# Fitting a nanobody to translation initiation factor 1A

The target, translation initiation factor 1A from the TACK group of archaea: MPKRKRIEEPESEDVPLPNDEEGTMLGVIQQFLGYDRARVLCADGKIRLCRIPGKYKKRMWMRVGDVVLVAPWEFQKDSRADILFRYKGSDLQKLEKEGYLDKLKKLLEVE

The starting nanobody: EVQLVESGGGLVQAGGSLRLSCVASGITISRSILAWYRQPPGNERDWVATIVGDITEYADSVKGRFTVSRDNAKNTLYLQMNSLEPEDTATYYCWDEFSGIWGQGTLVTVSS

Computed backbone of the complex, before any changes:
Amino acid sequence: MPKRKRIEEPESEDVPLPNDEEGTMLGVIQQFLGYDRARVLCADGKIRLCRIPGKYKKRMWMRVGDVVLVAPWEFQKDSRADILFRYKGSDLQKLEKEGYLDKLKKLLEVE
Amino acid sequence: EVQLVESGGGLVQAGGSLRLSCVASGITISRSILAWYRQPPGNERDWVATIVGDITEYADSVKGRFTVSRDNAKNTLYLQMNSLEPEDTATYYCWDEFSGIWGQGTLVTVSS
């Protein structure tokens, strides 16, 4: 008898969070530069040229304005980073409710 | 609570122009990432345009014909649609990325 494990007990969907000890931070995609590069405005105010991982290289998975998690490179850490994760819908709402988006909002402010 | 209210849709002949408005409350659009989407009849929502800071991006099908802009004093997002084609017929929605909130939509019908 295969037991029907309780699918109604949802596993917490852990959204990766920025972590100073891991050197990761949030950013907003500003421009695509070819198929494997994007210019990202990062939460520390720096704009970095970021590698796009293979699972996101199709245009349909990423857009200008997407919020991403980035890991600056050990070398050229002020100008280069890897994109680790793209946040969607409810992921962003969790970030917003916990205040993680506050720095990006200030950086985006115009006028 | 975040609320987005679109207006400005209507019936227009091919080649015509319309300007859509999206009035926001509960957010400050000068600090937001905002987009327009459209849903043609019987189809899924398609991305149209995004504005983030001073940067704008457009779907290939509308580039050169549509312009997104905002008026921060009125907390309002705009979509100027020129050279309209029957394929532009859709319900147009504004969307705020940080809140995930959609407006109610405004219908645009382009007759041939």

The site spans target strands (V28, Q30, L41, G65 to V67), the loop carrying R63 and V64, a helical region from L92 to L108, and the tail, E109 to E111. Both chains are numbered sequentially, without an antibody numbering scheme.

All structures and binding effects here are inferred by computation, not observed. Mutations are always in the binder, and each variant is built on and compared with the current lead, initially the starting nanobody.

## The loops across the strands and helices

Q: Binder E57 in CDR2 lies against target V64, while E97 in CDR3 meets target L92 and sits near the like-charged D66. What does E57D/E97F do?

A: It is strongly disfavored by the calculation, and no reliable binding mode emerges. Aspartate may be too short to reach V64, or phenylalanine may be a poor neighbor for D66.

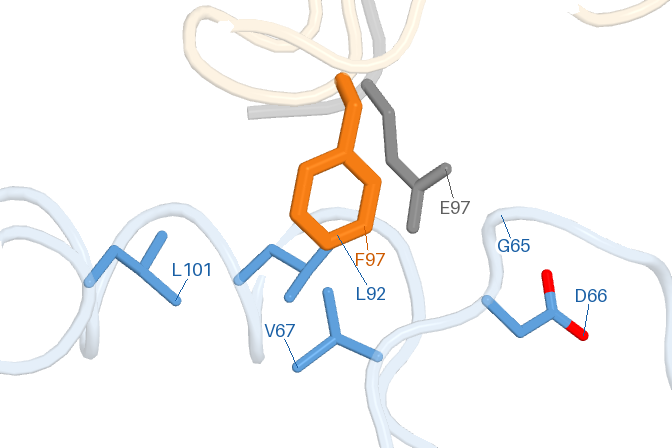
E97F overlaid on the lead's pose near target D66 and L92, with the old side chain gray, the new one orange and target residues blue. The close-ups each come from a single predicted structure, whose polar contacts are dashed; a bond that most other predictions lack is treated as absent in the text.

Q: I33 in CDR1 contacts target V28, G65 and L108, and G100 in CDR3 grazes target Q93. How does I33N/G100N fare?

A: It ranks far lower and cannot be placed with confidence. A polar amide probably suits the greasy surface around V28 and L108 poorly, though losing glycine's flexibility could also matter.

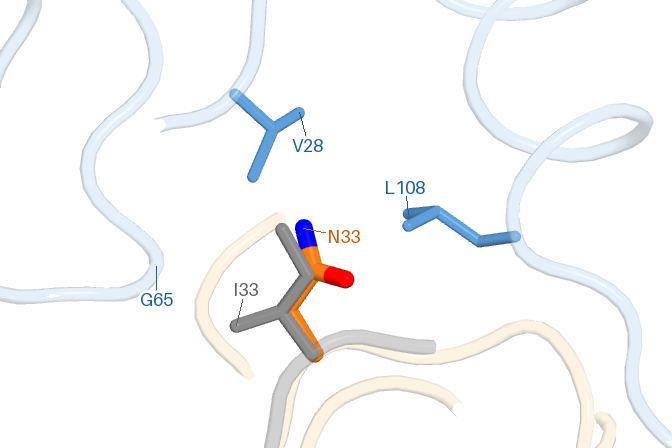
I33N overlaid on the lead's pose, with target V28, G65 and L108.

Q: R31 in CDR1 lies along target K105 and forms a salt bridge with E109. F98 in CDR3 nestles among target L101, K105 and L108. What about R31N/F98M?

A: The pair is predicted to be very harmful, leaving the complex uncertain. Flexible methionine may fill the helical patch less well than a flat ring, but the simultaneous loss of arginine's charge clouds the cause.

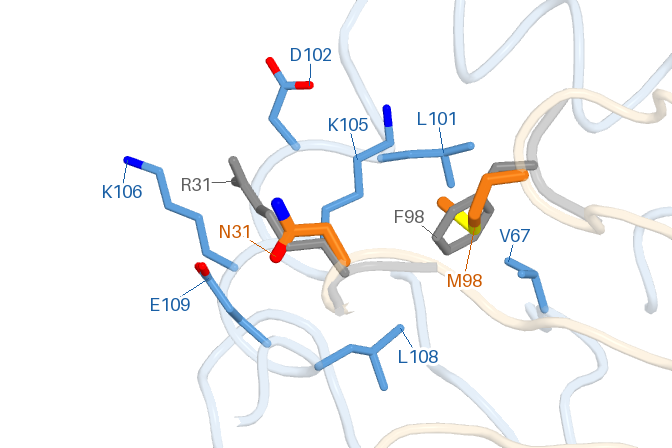
R31N/F98M overlaid on the lead's pose, with target L101, K105, L108 and E109.

## CDR1 and its neighbors near the tail

Q: Binder S30 makes a backbone-to-backbone hydrogen bond with target V110, I33 touches target V28, G65 and L108, and I55 in CDR2 rests on target Q30. What follows from S30N/I33V/I55V?

A: The calculation favors it, and it becomes the current lead. Binder N30 lies against target E109, pairs backbones with it, and hydrogen-bonds to the backbone of V110. V33 keeps only target G65, and V55 still meets target Q30. A firmer hold on the tail plausibly explains the gain, although no mutation is tested alone.

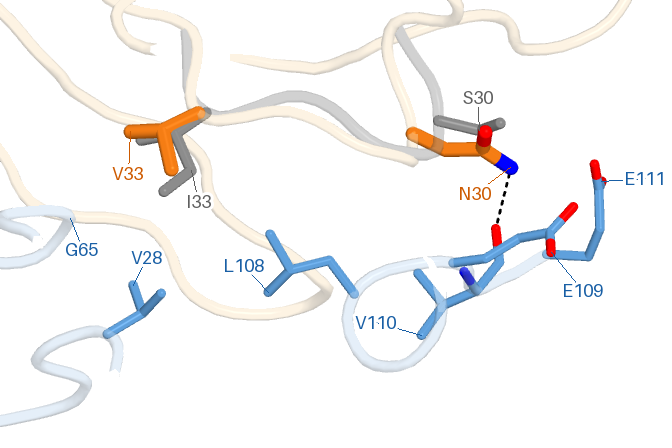
S30N/I33V with target V28, G65, L108, E109 and V110.

Q: Binder E97 sits by target D66 and L92, and F98 by target L101, K105 and L108. How does the conservative pair E97D/F98Y rank?

A: Far lower, with no dependable docking. Aspartate keeps the negative charge near D66 on a shorter arm, while tyrosine brings a hydroxyl into a largely nonpolar patch. Either could be costly.

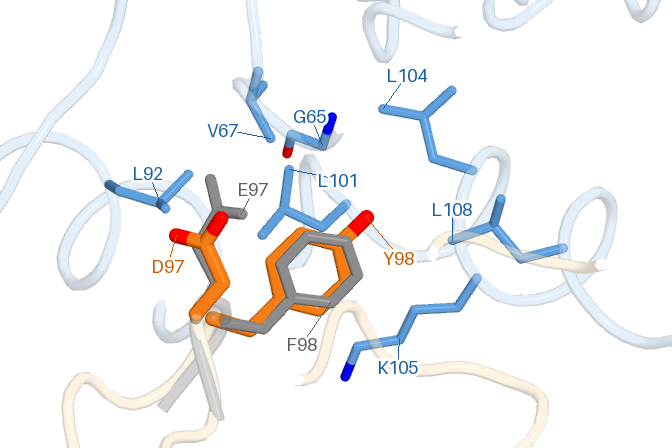
E97D/F98Y overlaid on the lead's pose, with target L92, L101, K105 and L108.

Q: Binder S32 and G100 only brush target L108 and Q93, respectively. E57 touches target V64 and hydrogen-bonds to its backbone. What happens with S32Y/E57Y/G100Y?

A: The calculation heavily disfavors it and finds no convincing arrangement. Large rings may crowd places that held small residues, and E57's hydrogen bond may be lost.

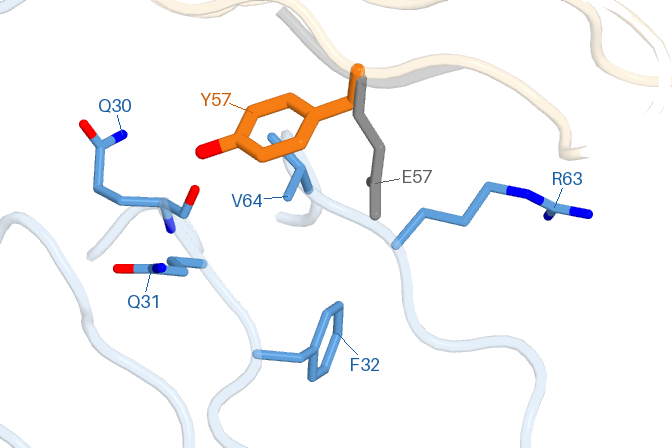
E57Y overlaid on the lead's pose, with target F32, R63 and V64.

Q: Binder R31 contacts target K105 and salt-bridges to E109, while G53 in CDR2 skims target L108 and V110. What is the effect of R31G/G53R?

A: This variant ranks higher and takes over as the current lead. R53 lies against target L108 and V110, whereas G31 hardly reaches the target. Binder N30 gains contact with V110 but loses its backbone pairing with E109. Binder V55 leaves target Q30, and framework N72 loses its hydrogen bond to the V110 backbone. Arginine's long aliphatic stem may cover enough hydrophobic surface to outweigh these losses.

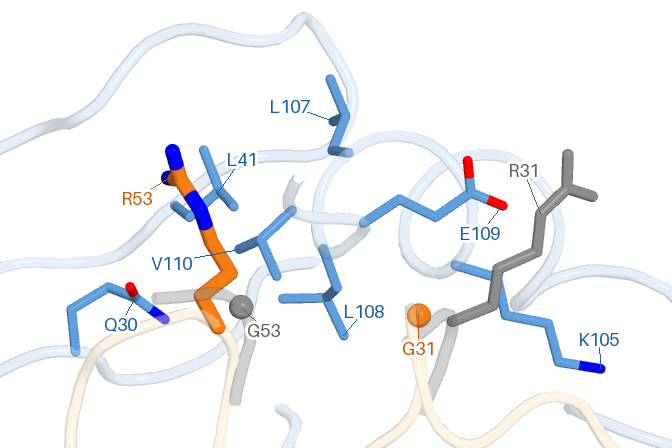
R31G/G53R with target L41, K105, L108, E109 and V110.

## CDR3 beside the helices

Q: Binder G31 is in faint contact with target K105, L108 and E109. E97, still near target D66 and L92, has a backbone hydrogen bond with Q93. What does G31S/E97D bring?

A: It is predicted to be severely harmful, and its placement is unresolved. E97D recurs here with a different partner, raising suspicion that a short acid is unwelcome beside D66. Serine's share is unknown.

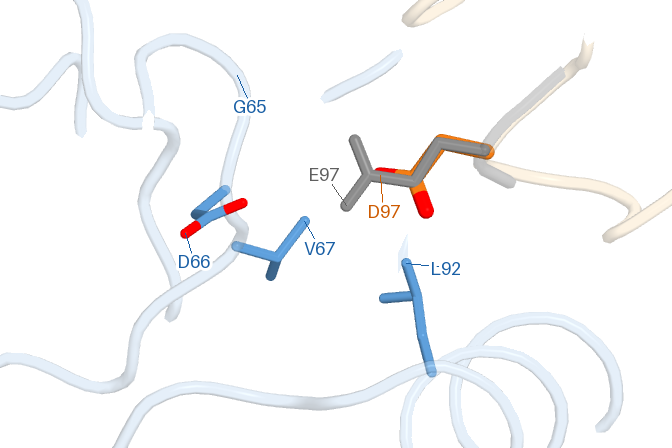
E97D overlaid on the lead's pose, with target G65, D66, V67 and L92.

Q: Binder V33 touches target G65, and E97 lies by target D66, L92 and Q93. Where does V33I/E97T stand?

A: It ranks lower than the current lead. I33 regains target V28 and L108, but binder V52 loses L108, and T97 only grazes target L92. Removing the like charge is not enough in this pairing. Position 97 may need length, or isoleucine may displace V52.

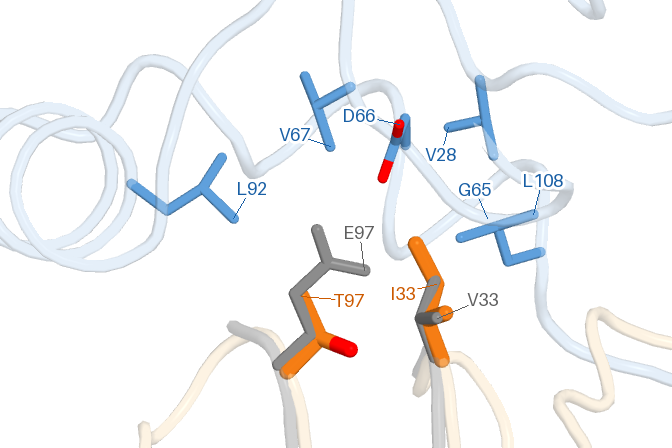
V33I/E97T with target V28, G65, D66, L92 and L108.

Q: Binder S99 and G100 both make only glancing contact with target Q93. What comes of S99P/G100A?

A: The variant is sharply disfavored, with no trustworthy model of the complex. Such light contacts do not explain the drop. Proline and alanine both restrict the backbone and may reshape the loop carrying F98.

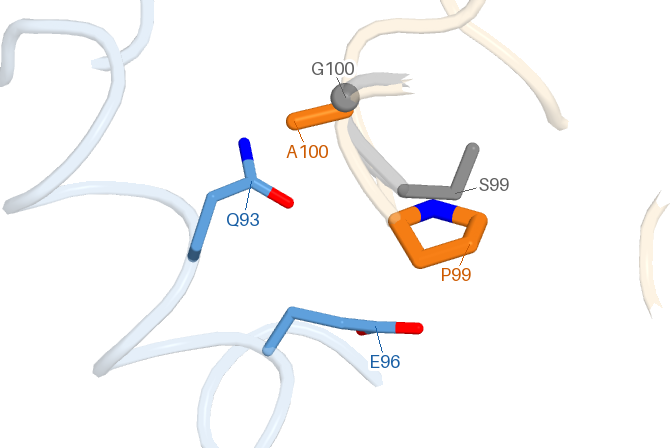
S99P/G100A overlaid on the lead's pose, with target Q93 and E96.

Q: Binder E97 neighbors target D66, L92 and Q93, and F98 covers target L101, K105 and L108. How is E97D/F98L judged?

A: It falls far down the ranking and has no well-defined position on the target. Leucine is hydrophobic but lacks the broad ring, which may matter. With E97D also present, the blame cannot be assigned.

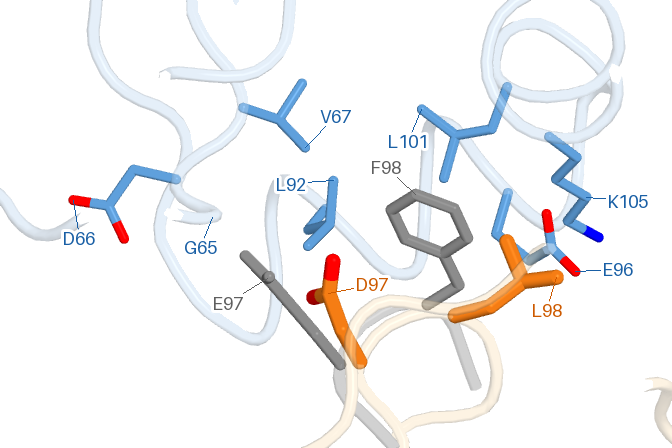
E97D/F98L overlaid on the lead's pose, with target D66, L92, L101 and K105.

Q: Binder R53 rests on target L108 and V110, F98 sits in the helical patch, and S99 brushes target Q93. What does R53S/F98Y/S99Y do?

A: The calculation disfavors it by a wide margin and settles on no credible complex. Serine probably cannot cover the surface that arginine does, and the tyrosines add polar bulk in and beside the patch.

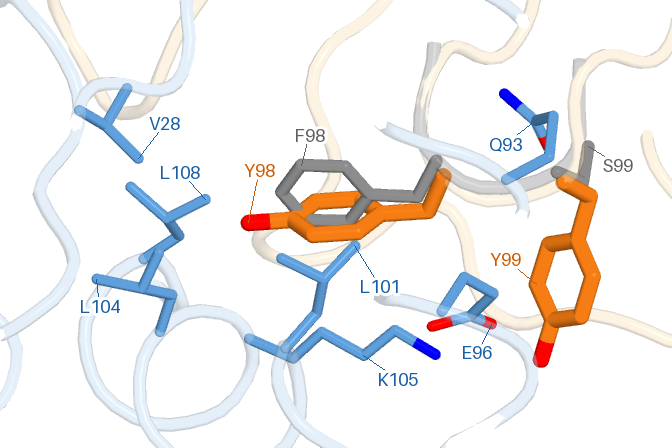
F98Y/S99Y overlaid on the lead's pose, with target Q93, L101, K105 and L108.

## CDR2 and the hydrophobic surface by the tail

Q: T50 in CDR2 lightly touches target V64, while R53 contacts target L108 and V110. What about T50L/R53M?

A: A large harmful effect is predicted, and the binding mode is uncertain. Methionine keeps a long nonpolar stem, so arginine's charged tip may also count. Alternatively, leucine may be too bulky at position 50.

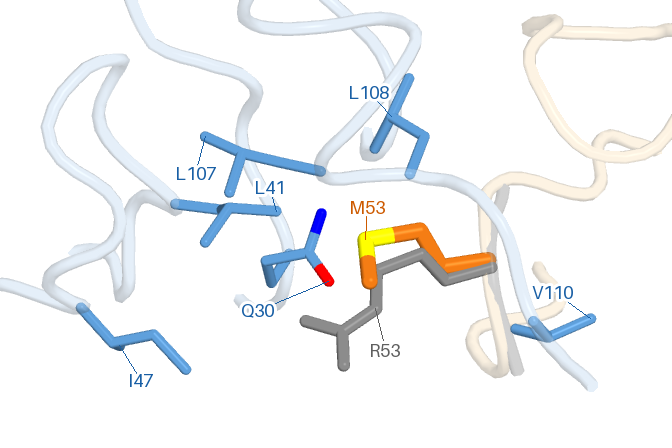
R53M overlaid on the lead's pose, with target L41, L108 and V110.

Q: Binder N30 touches target E109 and V110 and hydrogen-bonds to the latter's backbone. T50 grazes target V64, and D54 grazes V110. How does N30Q/T50M/D54Y compare?

A: It ranks much lower, without a dependable fit. Glutamine's extra carbon could misalign the hydrogen bond, and the other mutations add bulk where crowding is possible.

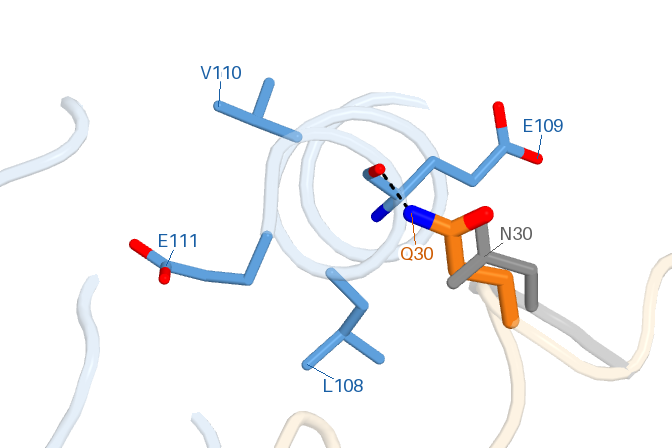
Binder N30Q with target L108, E109, V110 and E111.

Q: Binder V52 leans on target L108, which F98 also touches along with L101 and K105. What results from V52P/F98L?

A: The pair is strongly disfavored and cannot be docked reliably. Another replacement of F98 thus fares poorly, this time with E97 intact, although proline could itself distort CDR2.

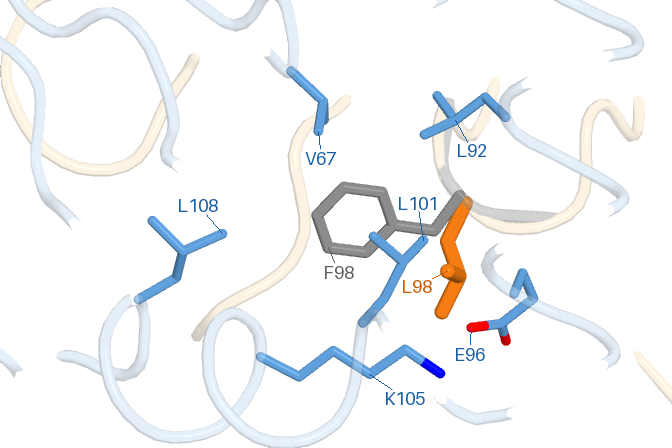
F98L overlaid on the lead's pose, with target V67, L101, K105 and L108.

## Charged residues around CDR3

Q: Binder S99 and G100 sit at the fringe of target Q93. What is predicted for S99E/G100S?

A: It is predicted to be harmful. E99 forms a salt bridge with target K105 but also approaches the like-charged E96, while S100 contacts target Q93. Repulsion or lost loop flexibility may outweigh the new contacts.

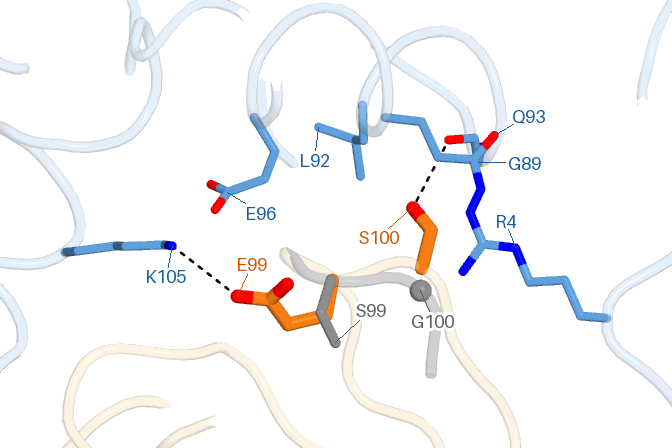
S99E/G100S with target Q93, E96 and K105.

Q: Binder G31 hardly meets target K105, L108 and E109. E97 touches target L92, hydrogen-bonds through backbone with Q93, and sits near D66. How does G31R/E97K fare?

A: It is favored by the calculation and becomes the current lead. R31 again contacts target K105 and salt-bridges to E109. K97 lies along target G65, D66 and L92, replacing repulsion with a salt bridge to D66. Binder N30 recovers backbone pairing with E109 and gives up some contact with V110. Charge complementarity is the likely benefit, though the two mutations cannot be separated.

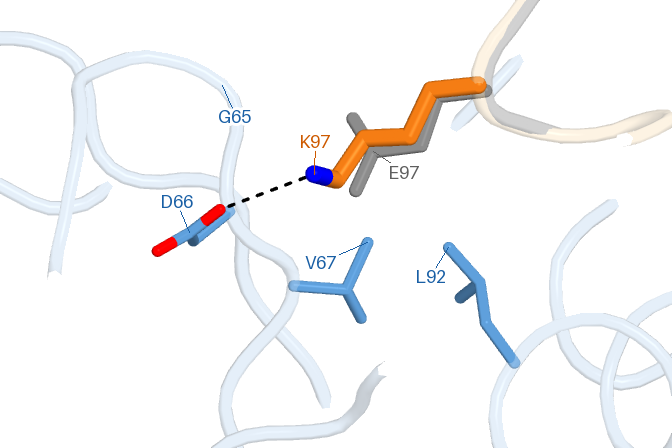
E97K with target G65, D66, V67 and L92.

## The whole interface

The best design overall carries S30N/I33V/G53R/I55V/E97K, with R31 restored. It ranks far higher than the start, and its predicted interface is confident.

Its sequence: EVQLVESGGGLVQAGGSLRLSCVASGITINRSVLAWYRQPPGNERDWVATIVRDVTEYADSVKGRFTVSRDNAKNTLYLQMNSLEPEDTATYYCWDKFSGIWGQGTLVTVSS

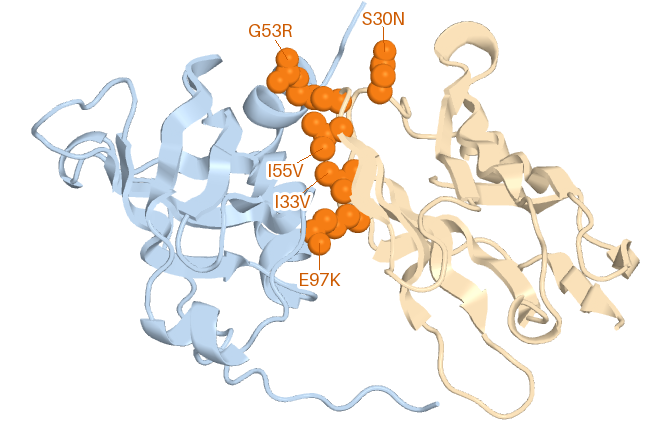
The final complex, with the target pale blue, the binder pale orange and side chains that differ from the start as orange spheres.

What does this target want? Every variant combines mutations, so each preference is an inference. The predictions favor phenylalanine at binder position 98, against target V67, L101, K105 and L108. They also favor long, positive side chains: K97 facing target D66, R53 across target L41, L108 and V110, and R31 facing target E109, although a lead can do without R31.

Around these, the favored design uses N30 to hydrogen-bond with the target's tail, and compact nonpolar V33 and V52 against target G65 and L108. Binder E57 holds the backbone of target V64, and framework W47 rests on target R63.

The predictions argue against variants that replace F98, put aspartate at 97, make 33 polar, or add bulk or proline at lightly touching positions such as 50, 99 and 100. They favor keeping G100, and give no reward to a new salt bridge that also brings an acid close to target E96.